Scientist: The target is an exosome protein from Candidatus Woesearchaeota, with this sequence: MKLFANNVSLRVFVKEGEDKAKIIETLKSLVSLDLTREKLKIKQDTSGCLKLSPITICTIELIKRRHVHMFLESLFSKFTSEQIQKLFDQAESRLDDQCFFFIRLDKERLMGDEYWITDGGDCFHIRISIAAFPAHKERAISVVREMLEFYNTR

The starting minibinder is: NSEIEKRVYKLLEEIVAENPGWTAKEVLEEAKSRAPPEEAKEINGRRDDLADYAEDLLNQVRNQ

Predicted complex (target, then binder):
């Protein structure tokens, strides 16, 4: 199996008054792996600074090659052809200088089982560490496009 | 590293508290400027989600 990504980080913020249990349930569904069986844990950090309402930061890291592959296969199977083409066309703008590729999924829509790629801030954050060698942006763009073609079997 | 991430969250909270009129981008650039190299690297690698975190903090401060 060709390696497209070294790891994946999934993150979502839970603000005061939001349904934390539902958001965490949605994050688990997004990962699409049995967390207990796979020995994966969702990390929760809570901001505790004075006078500010708490924000809980929920993070899960996928490091094993099999976990990364299973997640990417599941994720890209949920997108329409138009969404895949959007990511393909935007590959450069979604990559940073550390070869991280970013996808945002609308929070409320995903809680309703709709995969909607958004530019808005109220979202689930997906960060994919692209396996580019050498690790520079033009190579990473090529790898992202290969990844999208590989997982878009239709 | 978890300790690096916690220090980054605290730094963003401090900058937002000091500068409630700033944008999330300005908060992140200031955080990068103040931070030791390992925290600055974390901020760069987490720029996408930390921008939203900073915006959420700014919205709280603005709504007080």

All structures and binding effects discussed here are computed rather than measured.

What happens when binder Glu13, in helix 1, is mutated to Leu?

Colleague: Computed binding drops sharply. Glu13 rests against target Cys49, whereas the Leu variant has no reliably predicted position on the target. The site may prefer a polar side chain, though that contact alone doesn't explain so large a loss.

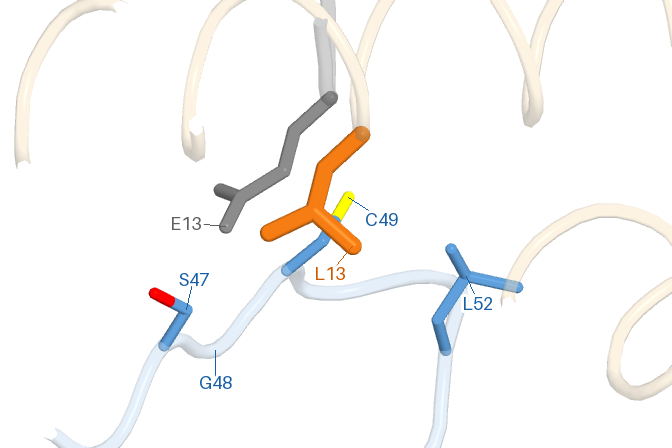
Binder Glu13 to Leu, with the old side chain in gray, the new one in orange, and target Ser47, Gly48, Cys49 and Leu52 in blue. Throughout, dashed lines are the polar contacts of just the one model drawn; some don't hold up in repeat predictions, and the text doesn't count them.

Scientist: What about Asp48 to Glu, in the binder's helix 3?

Colleague: It performs about the same in silico, so Asp stays. Both acids lie against target Phe102 and form a salt bridge with target Arg104. The longer Glu loses the hydrogen bond to target His125 and the one from its backbone to Arg104, while binder Glu13 gains one to target Ser47. These changes may offset each other.

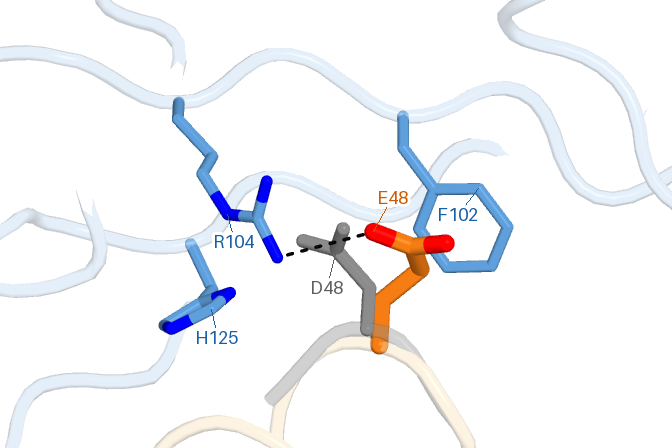
Binder Asp48 to Glu, beside target Phe102, Arg104 and His125.

Scientist: And Lys6 to Glu, in the binder's helix 1?

Colleague: That mutation underperforms badly in silico. Lys6 only grazes target Asp45, and the variant cannot be placed with confidence. Binder Glu5 already sits near Asp45, so another negative charge there may add repulsion.

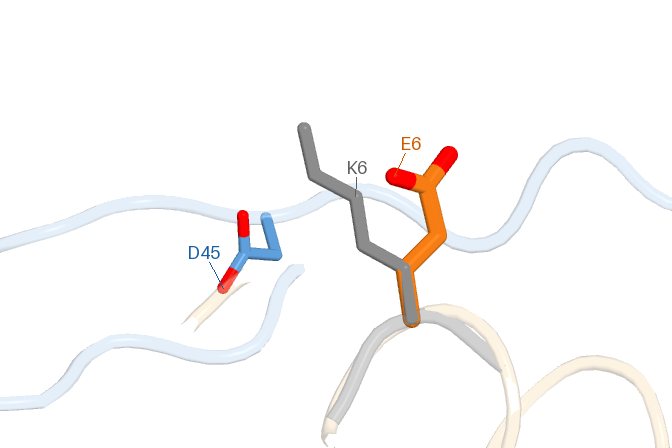
Binder Lys6 to Glu near target Asp45, with the variant laid onto the parent's pose.

Scientist: How does binder Arg46 to Lys fare, in helix 3?

Colleague: Computed binding goes far down. Arg46 hydrogen-bonds to target Ser9 and forms a salt bridge with target Glu61, while lying against the target's similarly charged Arg11 and Arg127. Lys gives no dependable complex, which suggests that positive charge alone cannot stand in for arginine's branched, hydrogen-bonding tip.

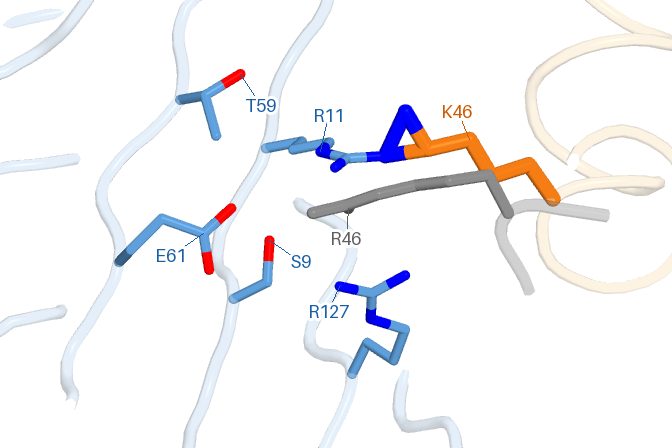
Binder Arg46 to Lys, among target Ser9, Arg11, Glu61 and Arg127.

Scientist: Suppose the mutation is Arg46 to Trp.

Colleague: It underperforms the parent sequence in silico. The ring lies against target Ser9, Arg11 and Arg127, but without the hydrogen bond or salt bridge. Binder Asp48 also loses its contact with target Phe102, its salt bridge to Arg104 and its hydrogen bond to His125. New hydrogen bonds from binder Arg47 to the target backbone at Ser93 and Leu95 apparently don't compensate.

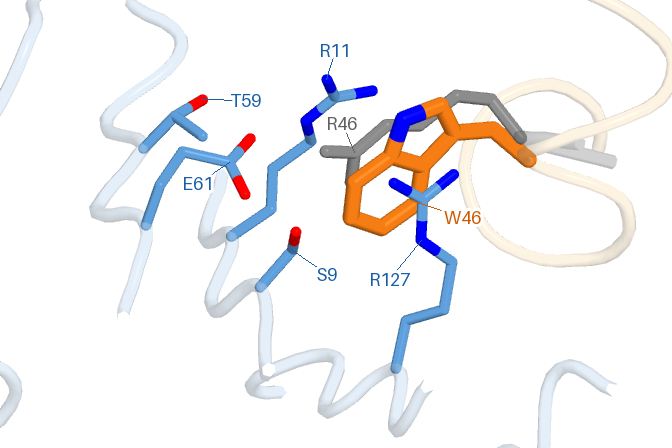
Binder Arg46 to Trp, with target Ser9, Arg11, Glu61 and Arg127.

Scientist: What does Asp49 to Tyr do, further along the same binder helix?

Colleague: It lowers computed binding. Tyr touches target Arg11, Phe13 and His125 as Asp does, but cannot form the salt bridge to Arg11. Binder Asp48 loses its salt bridge to target Arg104 and its hydrogen bond to His125, and binder Tyr9 leaves target Asp45. The bulky ring may be disturbing the surrounding fit.

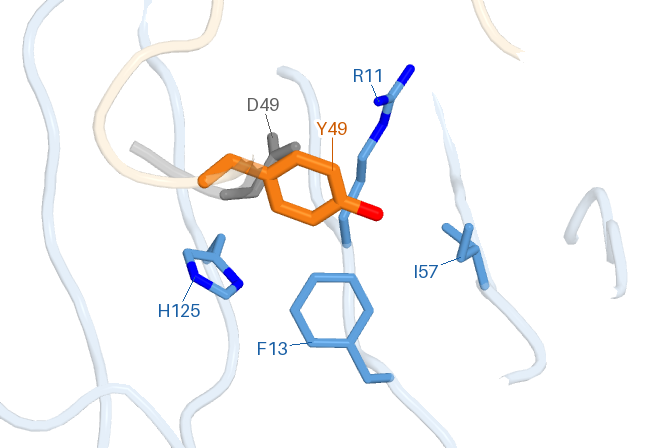
Binder Asp49 to Tyr, beside target Arg11, Phe13, Ile57 and His125.

Scientist: And binder Tyr53 to Glu, also in helix 3?

Colleague: Computed binding falls steeply. Tyr53 covers a largely hydrophobic target patch made of Phe13, Ser47, Ile55 and Ile57. With Glu, no trustworthy arrangement emerges, probably because a charged group that favors water is a poor substitute for a ring on that surface.

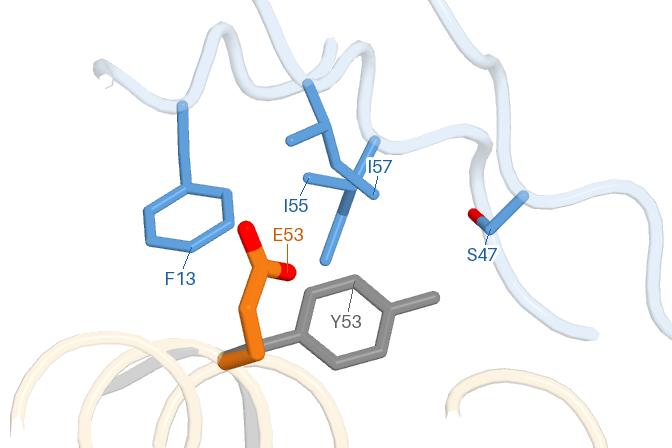
Binder Tyr53 to Glu near target Phe13, Ser47, Ile55 and Ile57, with the variant laid onto the parent's pose.

Scientist: What comes of Lys41 to Arg, earlier in that binder helix?

Colleague: Computed binding is essentially unchanged. Lys41 just brushes target Gln98, and Arg makes no consistent contact, so the position seems peripheral. The parent sequence is still the starting one.

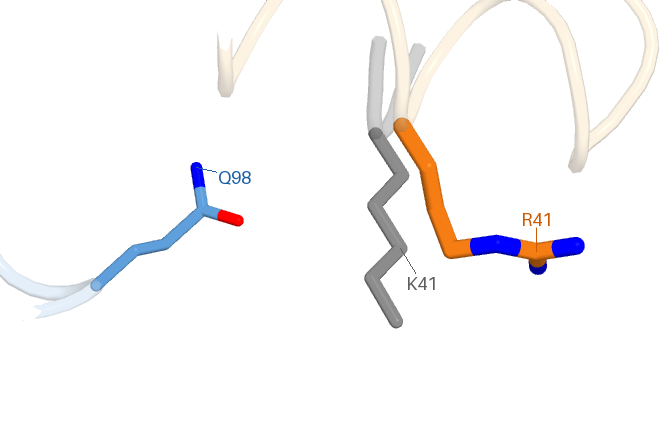
Binder Lys41 to Arg, near target Gln98.

Scientist: How about binder Arg46 to Asn?

Colleague: It underperforms this parent by a wide margin in silico, and its placement on the target is uncertain. A short, neutral amide cannot reproduce arginine's salt bridge to target Glu61, which may matter in this sequence. Arg stays.

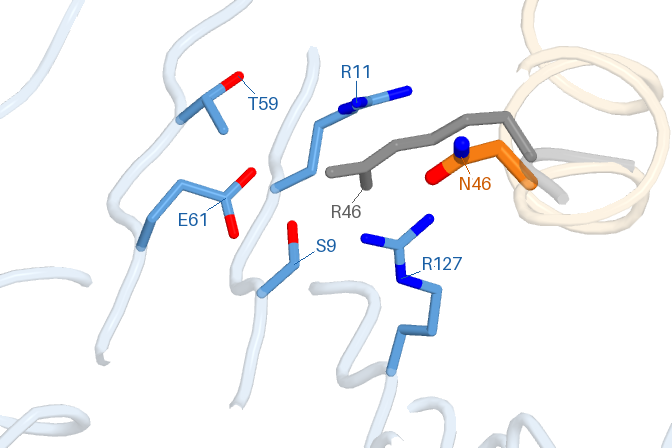
Binder Arg46 to Asn, among target Ser9, Arg11, Glu61 and Arg127.

Scientist: What happens with binder Asp48 to Pro?

Colleague: Computed binding goes up, and Pro48 enters the parent sequence. It keeps the contact with target Phe102 and the backbone hydrogen bond to target Arg104. The salt bridge to Arg104 and the hydrogen bond to target His125 disappear, as does binder Tyr9's contact with target Asp45. Proline's nonpolar ring may suit Phe102 better than either acid, and its restricted backbone may steady this stretch.

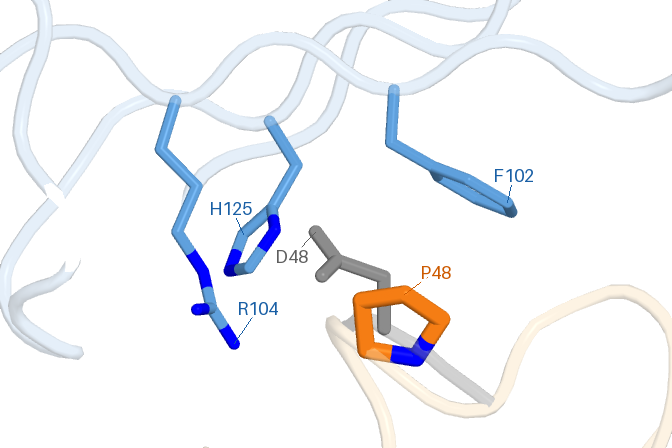
Binder Asp48 to Pro, beside target Phe102, Arg104 and His125.

Scientist: On that parent, what does binder Arg46 to Phe do?

Colleague: Computed binding goes down, so it isn't kept. Phe sits against target Asp96 and Phe102, giving up arginine's links to target Ser9 and Glu61, and binder Pro48 loses its backbone hydrogen bond to target Arg104. As with Trp, aromatic contact seems not to repay the lost polar bonds.

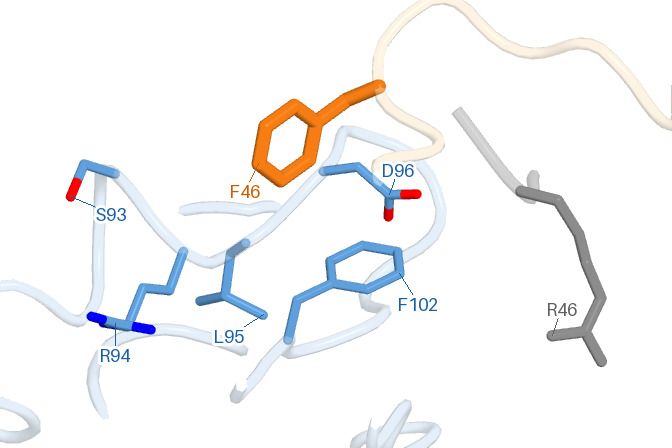
Binder Arg46 to Phe near target Leu95, Asp96 and Phe102, with the old binder laid onto the new pose.

Scientist: And binder Asp49 to Pro?

Colleague: This one outperforms the parent sequence in silico and is carried forward alongside Pro48. Pro49 stays against target Phe13 and His125 but gives up the contact and salt bridge with target Arg11. Binder Tyr9 now reaches Phe13, while Pro48 loses its backbone hydrogen bond to target Arg104. Given the Tyr result, a compact, rigid ring may be what fits this aromatic surface.

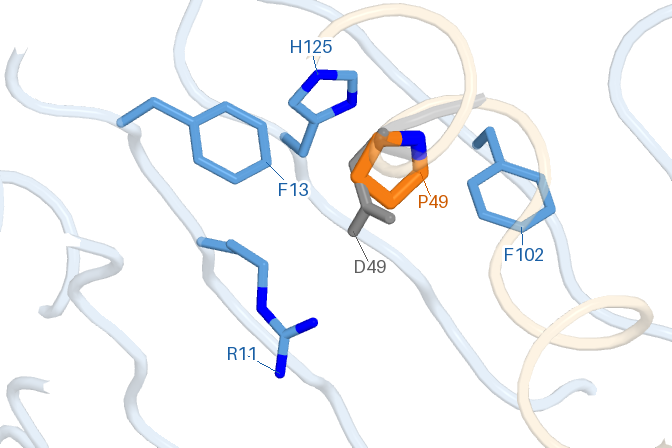
Binder Asp49 to Pro, with target Arg11, Phe13, Phe102 and His125.

Scientist: Back in the binder's helix 1, how does Glu13 to Gln fare?

Colleague: There is a large fall in computed binding, and Glu stays. In this parent, Glu13 lies along target Ser47 and Gly48 and hydrogen-bonds to the Gly48 backbone. The Gln variant yields no convincing complex. A carboxylate may hold that loop better than an amide here, though that is only an inference.

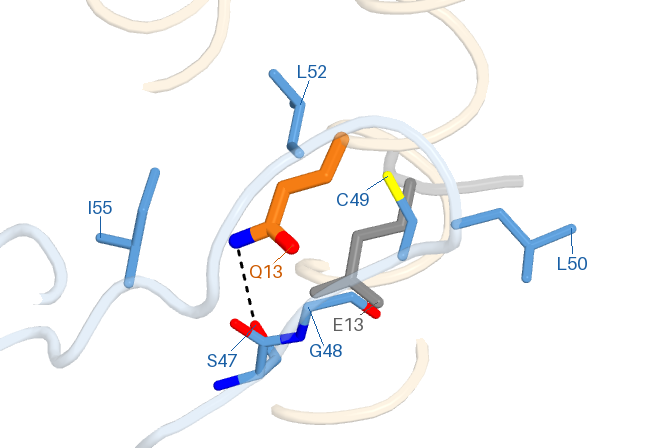
Binder Glu13 to Gln, beside target Ser47, Gly48, Cys49 and Leu52.

Scientist: What does binder Arg46 to Asn do with both prolines present?

Colleague: Computed binding rises sharply, and this becomes the parent sequence. Asn46 hydrogen-bonds to target Arg11 and Arg127, where Arg46 brings a like charge. Binder Pro49 adds contacts with target Arg11 and Phe102. Arginine's links to target Ser9 and Glu61 go, along with binder Glu5's salt bridge to Arg11.

The same mutation does far worse in the starting sequence, so its benefit depends on one or both prolines. They may position the short amide to reach the target arginines, letting it replace repulsion with hydrogen bonds.

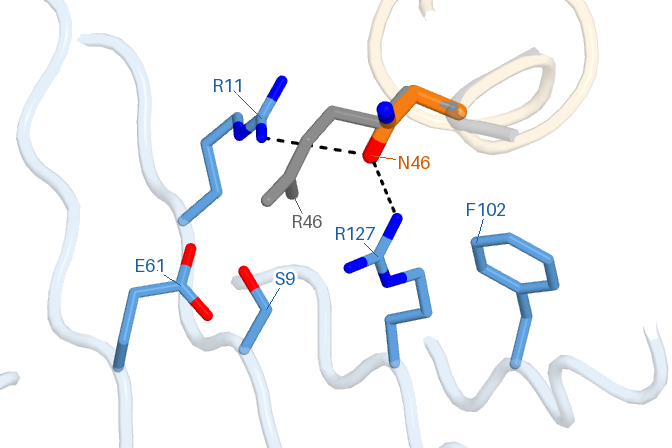
Binder Arg46 to Asn, among target Ser9, Arg11, Glu61, Phe102 and Arg127.

Scientist: What about Asp in place of the nearby helix 3 amide, binder Asn44 to Asp?

Colleague: Computed binding holds about level, and Asn44 is retained. Either side chain only skims target Asp96 and Gln98, probably too lightly for the added charge to count.

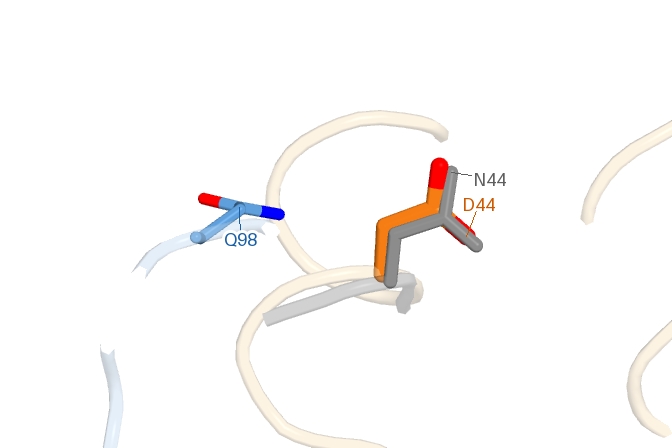
Binder Asn44 to Asp, near target Gln98.

Scientist: And binder Glu13 to Gln, now that the parent has Asn46?

Colleague: This round is roughly a tie in silico, so Glu remains. Glu13 touches target Ser47, while Gln hydrogen-bonds to it and also touches target Gly48 and Leu52. Binder Pro49 loses its contact with target Arg11. Glu13 lacks the Gly48 hydrogen bond in this parent, and helix 3 may be better anchored, either of which could explain why Gln is now tolerated.

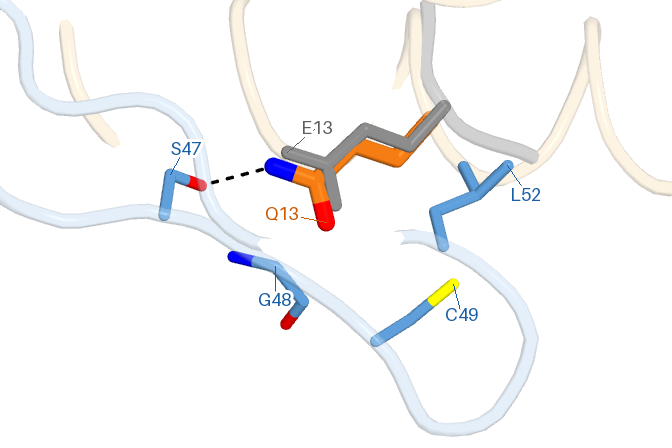
Binder Glu13 to Gln, with target Ser47, Gly48, Cys49 and Leu52.

Scientist: Which design comes out best overall?

Colleague: The one combining Arg46 to Asn, Asp48 to Pro and Asp49 to Pro. It far outperforms the starting binder in silico, and its interface is predicted with confidence. Its sequence is: NSEIEKRVYKLLEEIVAENPGWTAKEVLEEAKSRAPPEEAKEINGNRPPLADYAEDLLNQVRNQ

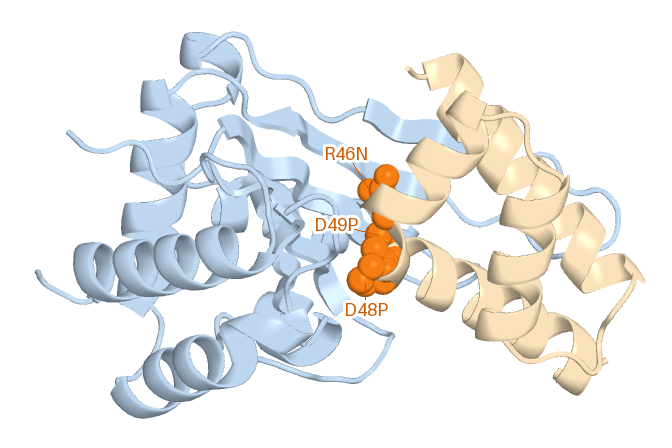
The whole final complex, with the target in pale blue, the binder in pale orange, and the side chains that differ from the start as orange spheres.

Scientist: So what does this target want from a binder?

Colleague: The predictions favor a helix 3 that lays compact side chains on the target's strands. That means prolines at binder positions 48 and 49, together covering target Phe102, Phe13 and His125. With those in place, they favor a neutral Asn46 bonding to target Arg11 and Arg127. Position 53 is best left aromatic, over target Phe13, Ile55 and Ile57.

Several contacts persist in the models without being tested by mutation. The backbone of binder Gly45 bonds to target Arg127, and binder Gln60 bonds to the backbone of target Ser53. Binder Glu5, Asp52 and Asp56 pair with target Lys43, Arg104 and Lys15 respectively, and binder Tyr9 rests on target Ile57.

The predictions also favor a polar residue at binder position 13, with Glu the safest of those tried. They argue against Leu there, against Glu at 6 or 53, against Lys at 46 in the starting sequence, and against bulky aromatics at 46 or 49. They also warn against introducing Asn46 while positions 48 and 49 are both still Asp.